# Antibody substitutions against a cytochrome c biogenesis protein

A glutamate on a β-strand, accompanied by other acidic residues and a hydrophobic stretch, marked this site on the cytochrome c biogenesis protein of Flavobacteriaceae. The binder was an antibody Fv, numbered sequentially along each chain.

Target sequence: MNKLSLIILIVIFISCKNESKNPESNEENVKSEILSSNSNKEKVKTNTSLKIVEPVKWTTKTNQISETDYELIIVANIEDDYHLYSQKVPENGPLPTVFIFEENDDYDLVGTTSEEEGRTTHDPTFDMEIKSFKNKAVFKQLVKMKKKNSKIMAEIEFMSCNDSQCLTGYSDIEFQI

Starting Fv: VH: QVQLQESGPGLVKPSETLSLTCTVSGFSVSDANLHWVRQAPGKGLEWLGVIYPNGETSYNTPFTSRLTISVDTSKNQFSLKLSSVTAADTAVYYCARLEVRMDNHWGQGTLVTVSS VL: EIVLTQSPDFQSVTPKEKVTITCRASQSVNTDLHWYQQKPDQSPKLLIKHATELVSGIPSRFSGSGSGTDFTLTINSLEAEDAATYYCQQIFQLEWTFGQGTKLEIK

Structure prediction before any mutation:
Amino acid sequence: MNKLSLIILIVIFISCKNESKNPESNEENVKSEILSSNSNKEKVKTNTSLKIVEPVKWTTKTNQISETDYELIIVANIEDDYHLYSQKVPENGPLPTVFIFEENDDYDLVGTTSEEEGRTTHDPTFDMEIKSFKNKAVFKQLVKMKKKNSKIMAEIEFMSCNDSQCLTGYSDIEFQI
Amino acid sequence: QVQLQESGPGLVKPSETLSLTCTVSGFSVSDANLHWVRQAPGKGLEWLGVIYPNGETSYNTPFTSRLTISVDTSKNQFSLKLSSVTAADTAVYYCARLEVRMDNHWGQGTLVTVSS
Amino acid sequence: EIVLTQSPDFQSVTPKEKVTITCRASQSVNTDLHWYQQKPDQSPKLLIKHATELVSGIPSRFSGSGSGTDFTLTINSLEAEDAATYYCQQIFQLEWTFGQGTKLEIK
């Protein structure tokens, strides 16, 4: 069995709606066709289709502040060698993290989504100083609820990089109030 | 139904400010990535800039000193202001909602001519 | 700035034939590349997103391939309605850029 490393497969995630897992992944993502030509029965090596690499996994929780006011907590869990960019990036920089909340009569957003301090350092991929996060990043959004037992939906757009590659991605998140 | 529609003067004098408004429906201007793109007659597409839901903007480098993109949530509109225009700014101007995941949506475009 | 160079600038094509348009990026954009179709007096229409993903409602005769710096838009069995100008766009790095365009005409 060839351990194949395909630069394209390392990360080319065209659609982020579904997570797909390959049971055998060694940080090498390859698109390959494996042909075997044994007689009667040939052992076909695993055909490596597109592998989905998700360097950032998102989790959510809520903190009730008052009868109607809630703090939506959004946590990025970032793979060890990756970093996630801030909502504010320099000109000519990476794509920022963007939170897009679905409009709903059950609640109002209060202000914008906040982020923690992070770390601003030189980014060799973009050759500039960029605020980013490693390991874990916490974002918070205040909402005022107009109705109990409501669902709040949002999409996250983001870019995450390690020393070898940068991946754009998106994720759907929800909160049950 | 998501829709975007540009509006503004079709003629602007050199050295003045080009000002356009995009009126949107089917979504809130504060809940989308909102772009301006232009196309000079007979030429290709040129990205001008974006405004994000949190109010952050990014502008194409040649325009950073002249371009302002802003939102008006009370009217569900976002706008373009381009100062100190010349004949080189004559173009069809498009507003658009362009996001990494979603299908994109474009306005129909509006021609702005810069002429004395 | 990431420069996208399309080839050819212009192509005259017979209906039913296969058409290939290329886009070369000055640096890697991974698969963060879109393809648009624009007909005269119309706004751009997204055909392919993220290099290979066919947009809902676009005919299956359109396809995209490539990654990194070299990308291809293919029209299998050209139809008369496909006469248009085609643009690639990178969305890897802010200051999004477009290719210069490829105009297709019908013979």

All structures and shifts in binding came from computation, not experiment. Each design was compared with the template, the best sequence up to that point.

## 1. Heavy-chain E99T

Changing E to T at heavy-chain position 99 was predicted to impair binding. The CDR-H3 glutamate had rested against target I100, near the like charge of E157. Threonine hydrogen-bonded to E157 but left I100, and the pose shifted. Those changes may have outweighed the relief of repulsion.

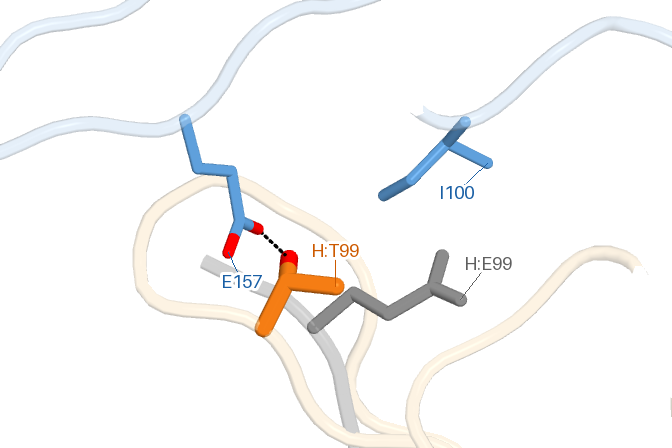
Heavy-chain E99T beside target I100 and E157, with the old side chain gray, the new one orange and target residues blue. Each close-up shows one of several predicted models, with close polar atoms joined by dashes; the text counts only contacts that most of the models share.

## 2. Heavy-chain Y52N

With Y to N at heavy-chain position 52, the design ranked far worse. The CDR-H2 tyrosine had covered target P96 and V98, a nonpolar surface that a small amide probably suited poorly. The variant could not be placed reliably on the target.

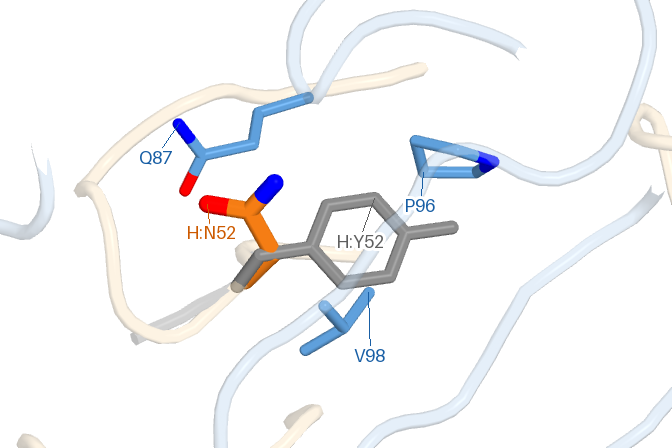
Heavy-chain Y52N laid onto the template's pose, with target Q87, P96 and V98.

## 3. Light-chain D32N

Substituting D to N at light-chain position 32 left predicted binding about the same. Both side chains hydrogen-bonded from CDR-L1 to target T168, suggesting that the charge was dispensable. Light-chain Q93 and L94 lost hydrogen bonds to the target backbone at N92 and G93, without evident net cost. The template kept aspartate.

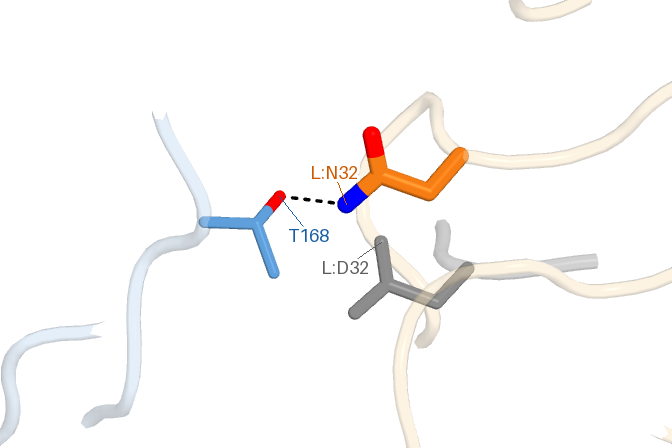
Light-chain D32N beside target T168.

## 4. Heavy-chain V100L

The design carrying V to L at heavy-chain position 100 was predicted to bind more tightly. Leucine retained valine's packing and backbone hydrogen bond with target E157 and, in a shifted pose, also reached target L95. The longer CDR-H3 side chain probably buried more hydrophobic surface. This design became the template.

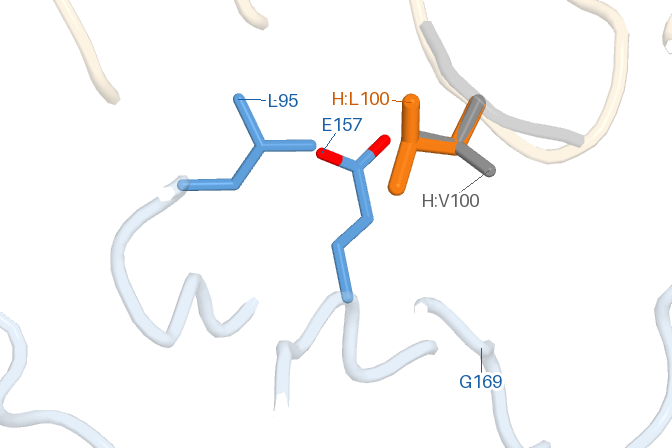
Heavy-chain V100L with target L95, E157 and G169, the old binder laid onto the new pose.

## 5. Heavy-chain D31R

D to R at heavy-chain position 31 was superior by the score. The CDR-H1 aspartate had only grazed target I100, F101 and L109. As the pose adjusted, arginine lay against target F101, E103 and L109, hydrogen-bonding to Y107 and the backbone of F101 and E102. Light-chain W96 also met target L95. Greater reach and the removal of an acid near E103 plausibly helped, and the substitution was carried forward.

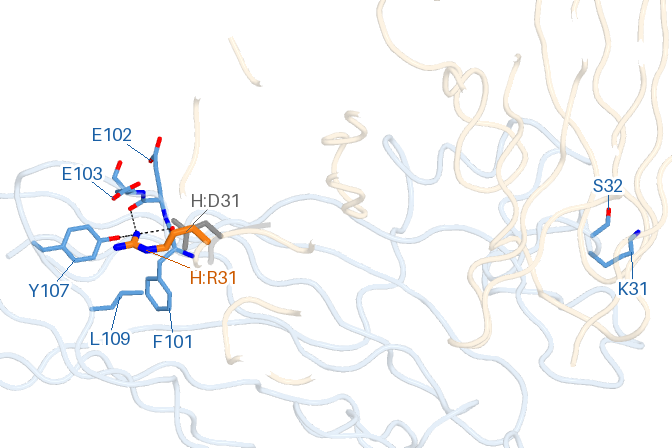
Heavy-chain D31R among target F101, E102, E103, Y107 and L109.

## 6. Heavy-chain E56Y

By the model, E to Y at heavy-chain position 56 made the Fv less likely to bind. Tyrosine kept the CDR-H2 glutamate's contact with target K88, added V89 and P96, and hydrogen-bonded to the V89 backbone. However, the pose moved, and light-chain F92, Q93 and L94 lost contacts with target F126, N92 and G93, respectively. These losses, or removing a negative charge beside the lysine, may have outweighed the gains.

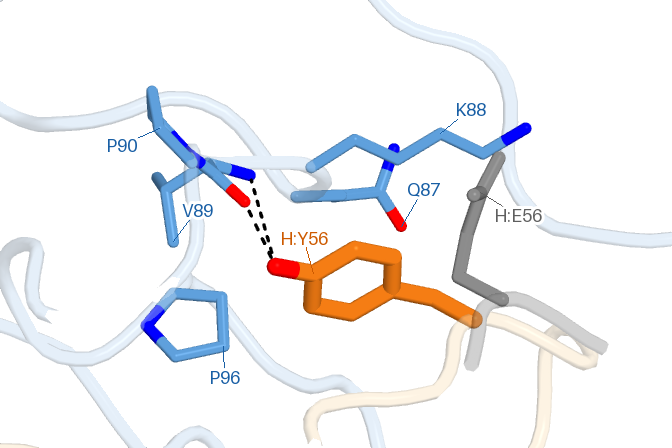
Heavy-chain E56Y with target K88, V89 and P96.

## 7. Heavy-chain Y52D

Y to D at heavy-chain position 52 was predicted to impair binding severely. As with asparagine, no dependable pose emerged. Two small polar replacements faring so poorly suggested that target P96 and V98 needed the broad cover of the ring.

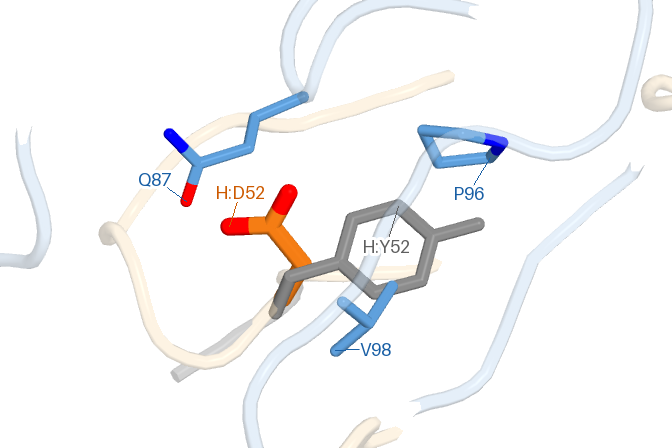
Heavy-chain Y52D superimposed on the template's pose, with target Q87, P96 and V98.

## 8. Light-chain E95P

The design with E to P at light-chain position 95 ranked better. Glutamate had leaned on target N92, which proline only brushed. The pose shifted, separating light-chain F92 from target F126 and light-chain Q93 from target N92. The contacts did not explain the gain, although proline may have stiffened CDR-L3. It joined the template.

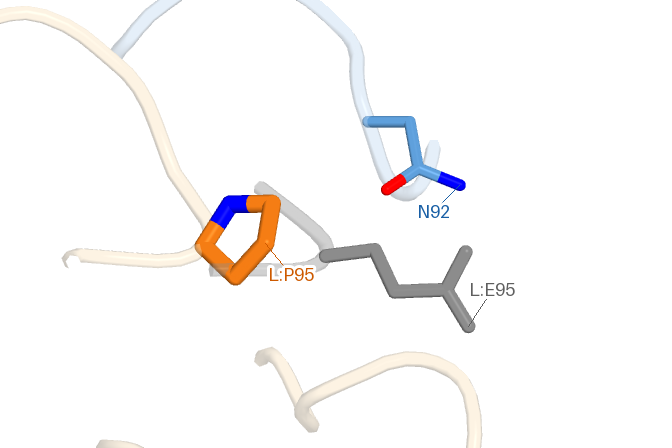
Light-chain E95P next to target N92.

## 9. Heavy-chain R101Y

After R to Y at heavy-chain position 101, the Fv was predicted to bind far more weakly. The CDR-H3 arginine had lain against target Y170 and E155, forming salt bridges with E155 and D172. The variant had no trustworthy pose, probably because neutral tyrosine could not complement those two acids.

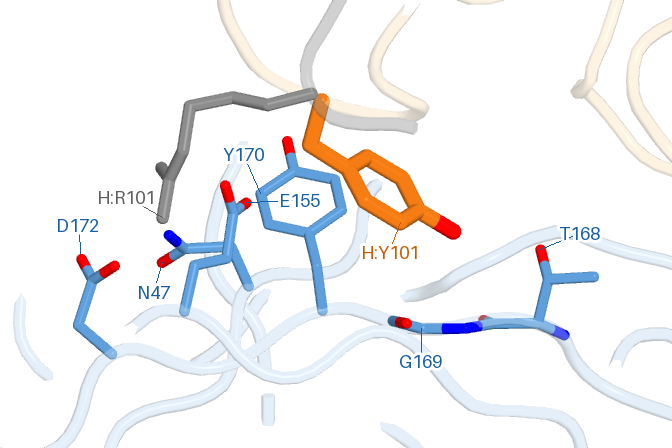
Heavy-chain R101Y laid onto the template's pose, with target E155, Y170 and D172.

## 10. Heavy-chain R31Y

R to Y at heavy-chain position 31 ranked about level with the template. Tyrosine gave up arginine's hydrogen bonds but packed against target F101, E102, E103 and L109, while heavy-chain S28 gained a hydrogen bond to E103. Filling this patch therefore seemed more important than carrying a positive charge. Arginine stayed.

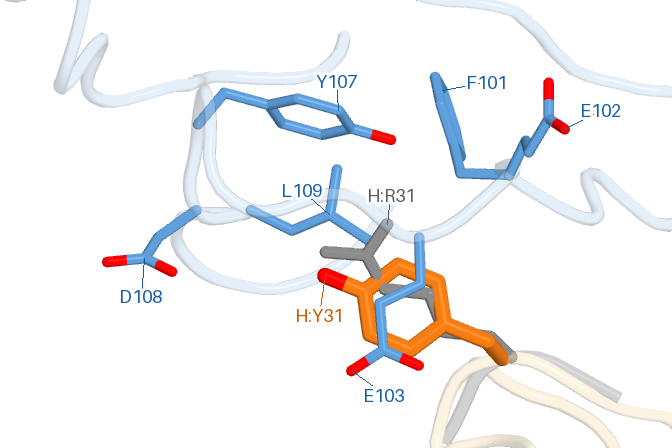
Heavy-chain R31Y among target F101, E102, E103, Y107 and L109.

## 11. Heavy-chain P53L

Exchanging P to L at heavy-chain position 53 gave a design inferior by the score. Leucine preserved proline's contact with target V98 and added I100. In the altered pose, heavy-chain S28 hydrogen-bonded to target E103 and light-chain H50 met target Y170. These additions left the decline unexplained, though proline may have supported the shape of CDR-H2.

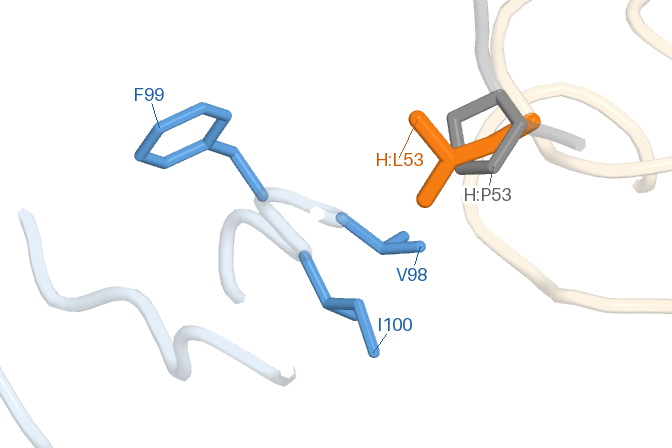
Heavy-chain P53L beside target V98, F99 and I100.

## 12. Light-chain S28R

Predicted binding was essentially unchanged by S to R at light-chain position 28. Neither residue made a lasting contact with the target from this CDR-L1 position, so the added charge apparently found no partner. The template retained serine.

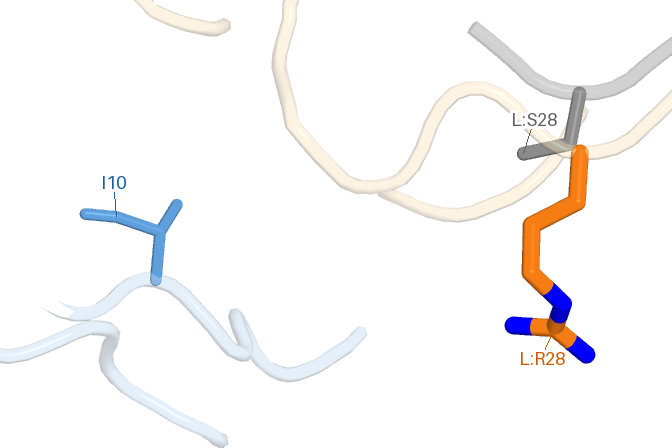
Light-chain S28R shown with target I10.

## 13. Heavy-chain E56S

The Fv with E to S at heavy-chain position 56 was predicted to bind more weakly. Glutamate had lain against target K88, whereas serine merely skimmed Q87 and K88 in a shifted pose. With both a larger and a smaller neutral residue ranking worse, a long acidic side chain appeared to suit the lysine, although no salt bridge was modelled.

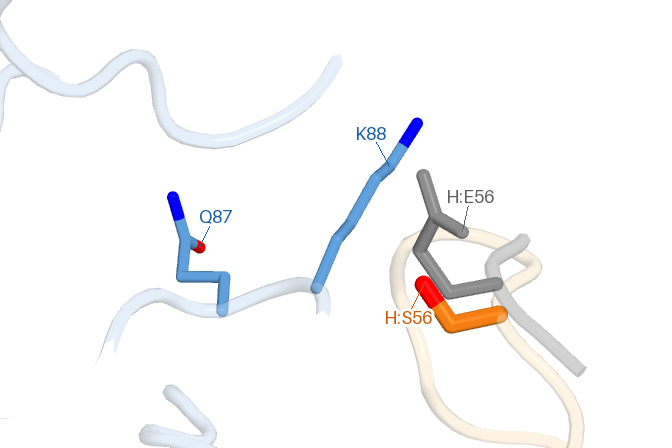
Heavy-chain E56S near target Q87 and K88.

## 14. Heavy-chain N33S

N to S at heavy-chain position 33 left the design about as likely to bind, by the model. The CDR-H1 asparagine's hydrogen bond to target E157 disappeared, and serine made only glancing contact with target V98 and I100. That bond seemed to contribute little on balance. The substitution was not carried forward.

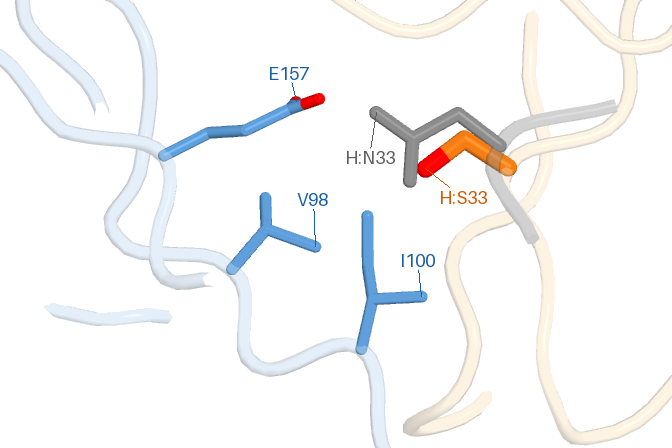
Heavy-chain N33S with target V98, I100 and E157.

## The best-ranked design

The top design combined heavy-chain D31R and V100L with light-chain E95P. It ranked far better than the starting Fv, and its interface was predicted with confidence.

Final Fv: VH: QVQLQESGPGLVKPSETLSLTCTVSGFSVSRANLHWVRQAPGKGLEWLGVIYPNGETSYNTPFTSRLTISVDTSKNQFSLKLSSVTAADTAVYYCARLELRMDNHWGQGTLVTVSS VL: EIVLTQSPDFQSVTPKEKVTITCRASQSVNTDLHWYQQKPDQSPKLLIKHATELVSGIPSRFSGSGSGTDFTLTINSLEAEDAATYYCQQIFQLPWTFGQGTKLEIK

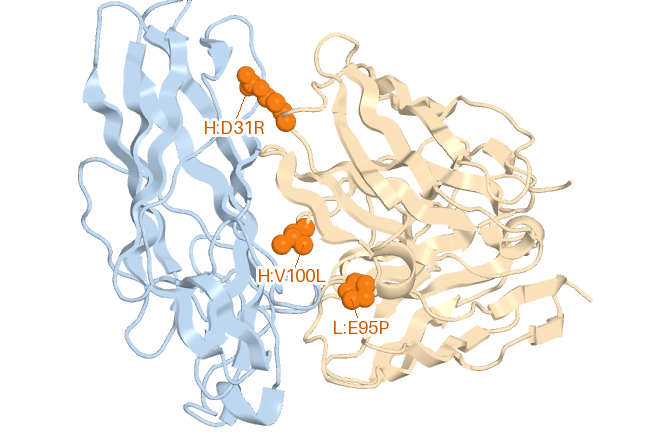
The whole final complex, with the target pale blue, the binder pale orange and side chains that differ from the start as orange spheres.

## What this target wanted from a binder

The predictions pointed to two heavy-chain anchors: an aromatic ring at position 52 over target P96 and V98, and arginine at position 101 against target E155, Y170 and D172. They also favored leucine at heavy-chain 100, reaching target L95, and a large residue, arginine or tyrosine, at heavy-chain 31 beside target F101 and L109. In the light chain, proline was preferred to glutamate at position 95. The substitutions tried at light-chain 28 and 32 and heavy-chain 33 made little difference.

The predictions argued most strongly against small polar residues at heavy-chain 52 and against trading the charge at heavy-chain 101 for tyrosine. They also favored keeping heavy-chain P53, E56 and E99, where replacements ranked worse even when they added packing or a hydrogen bond.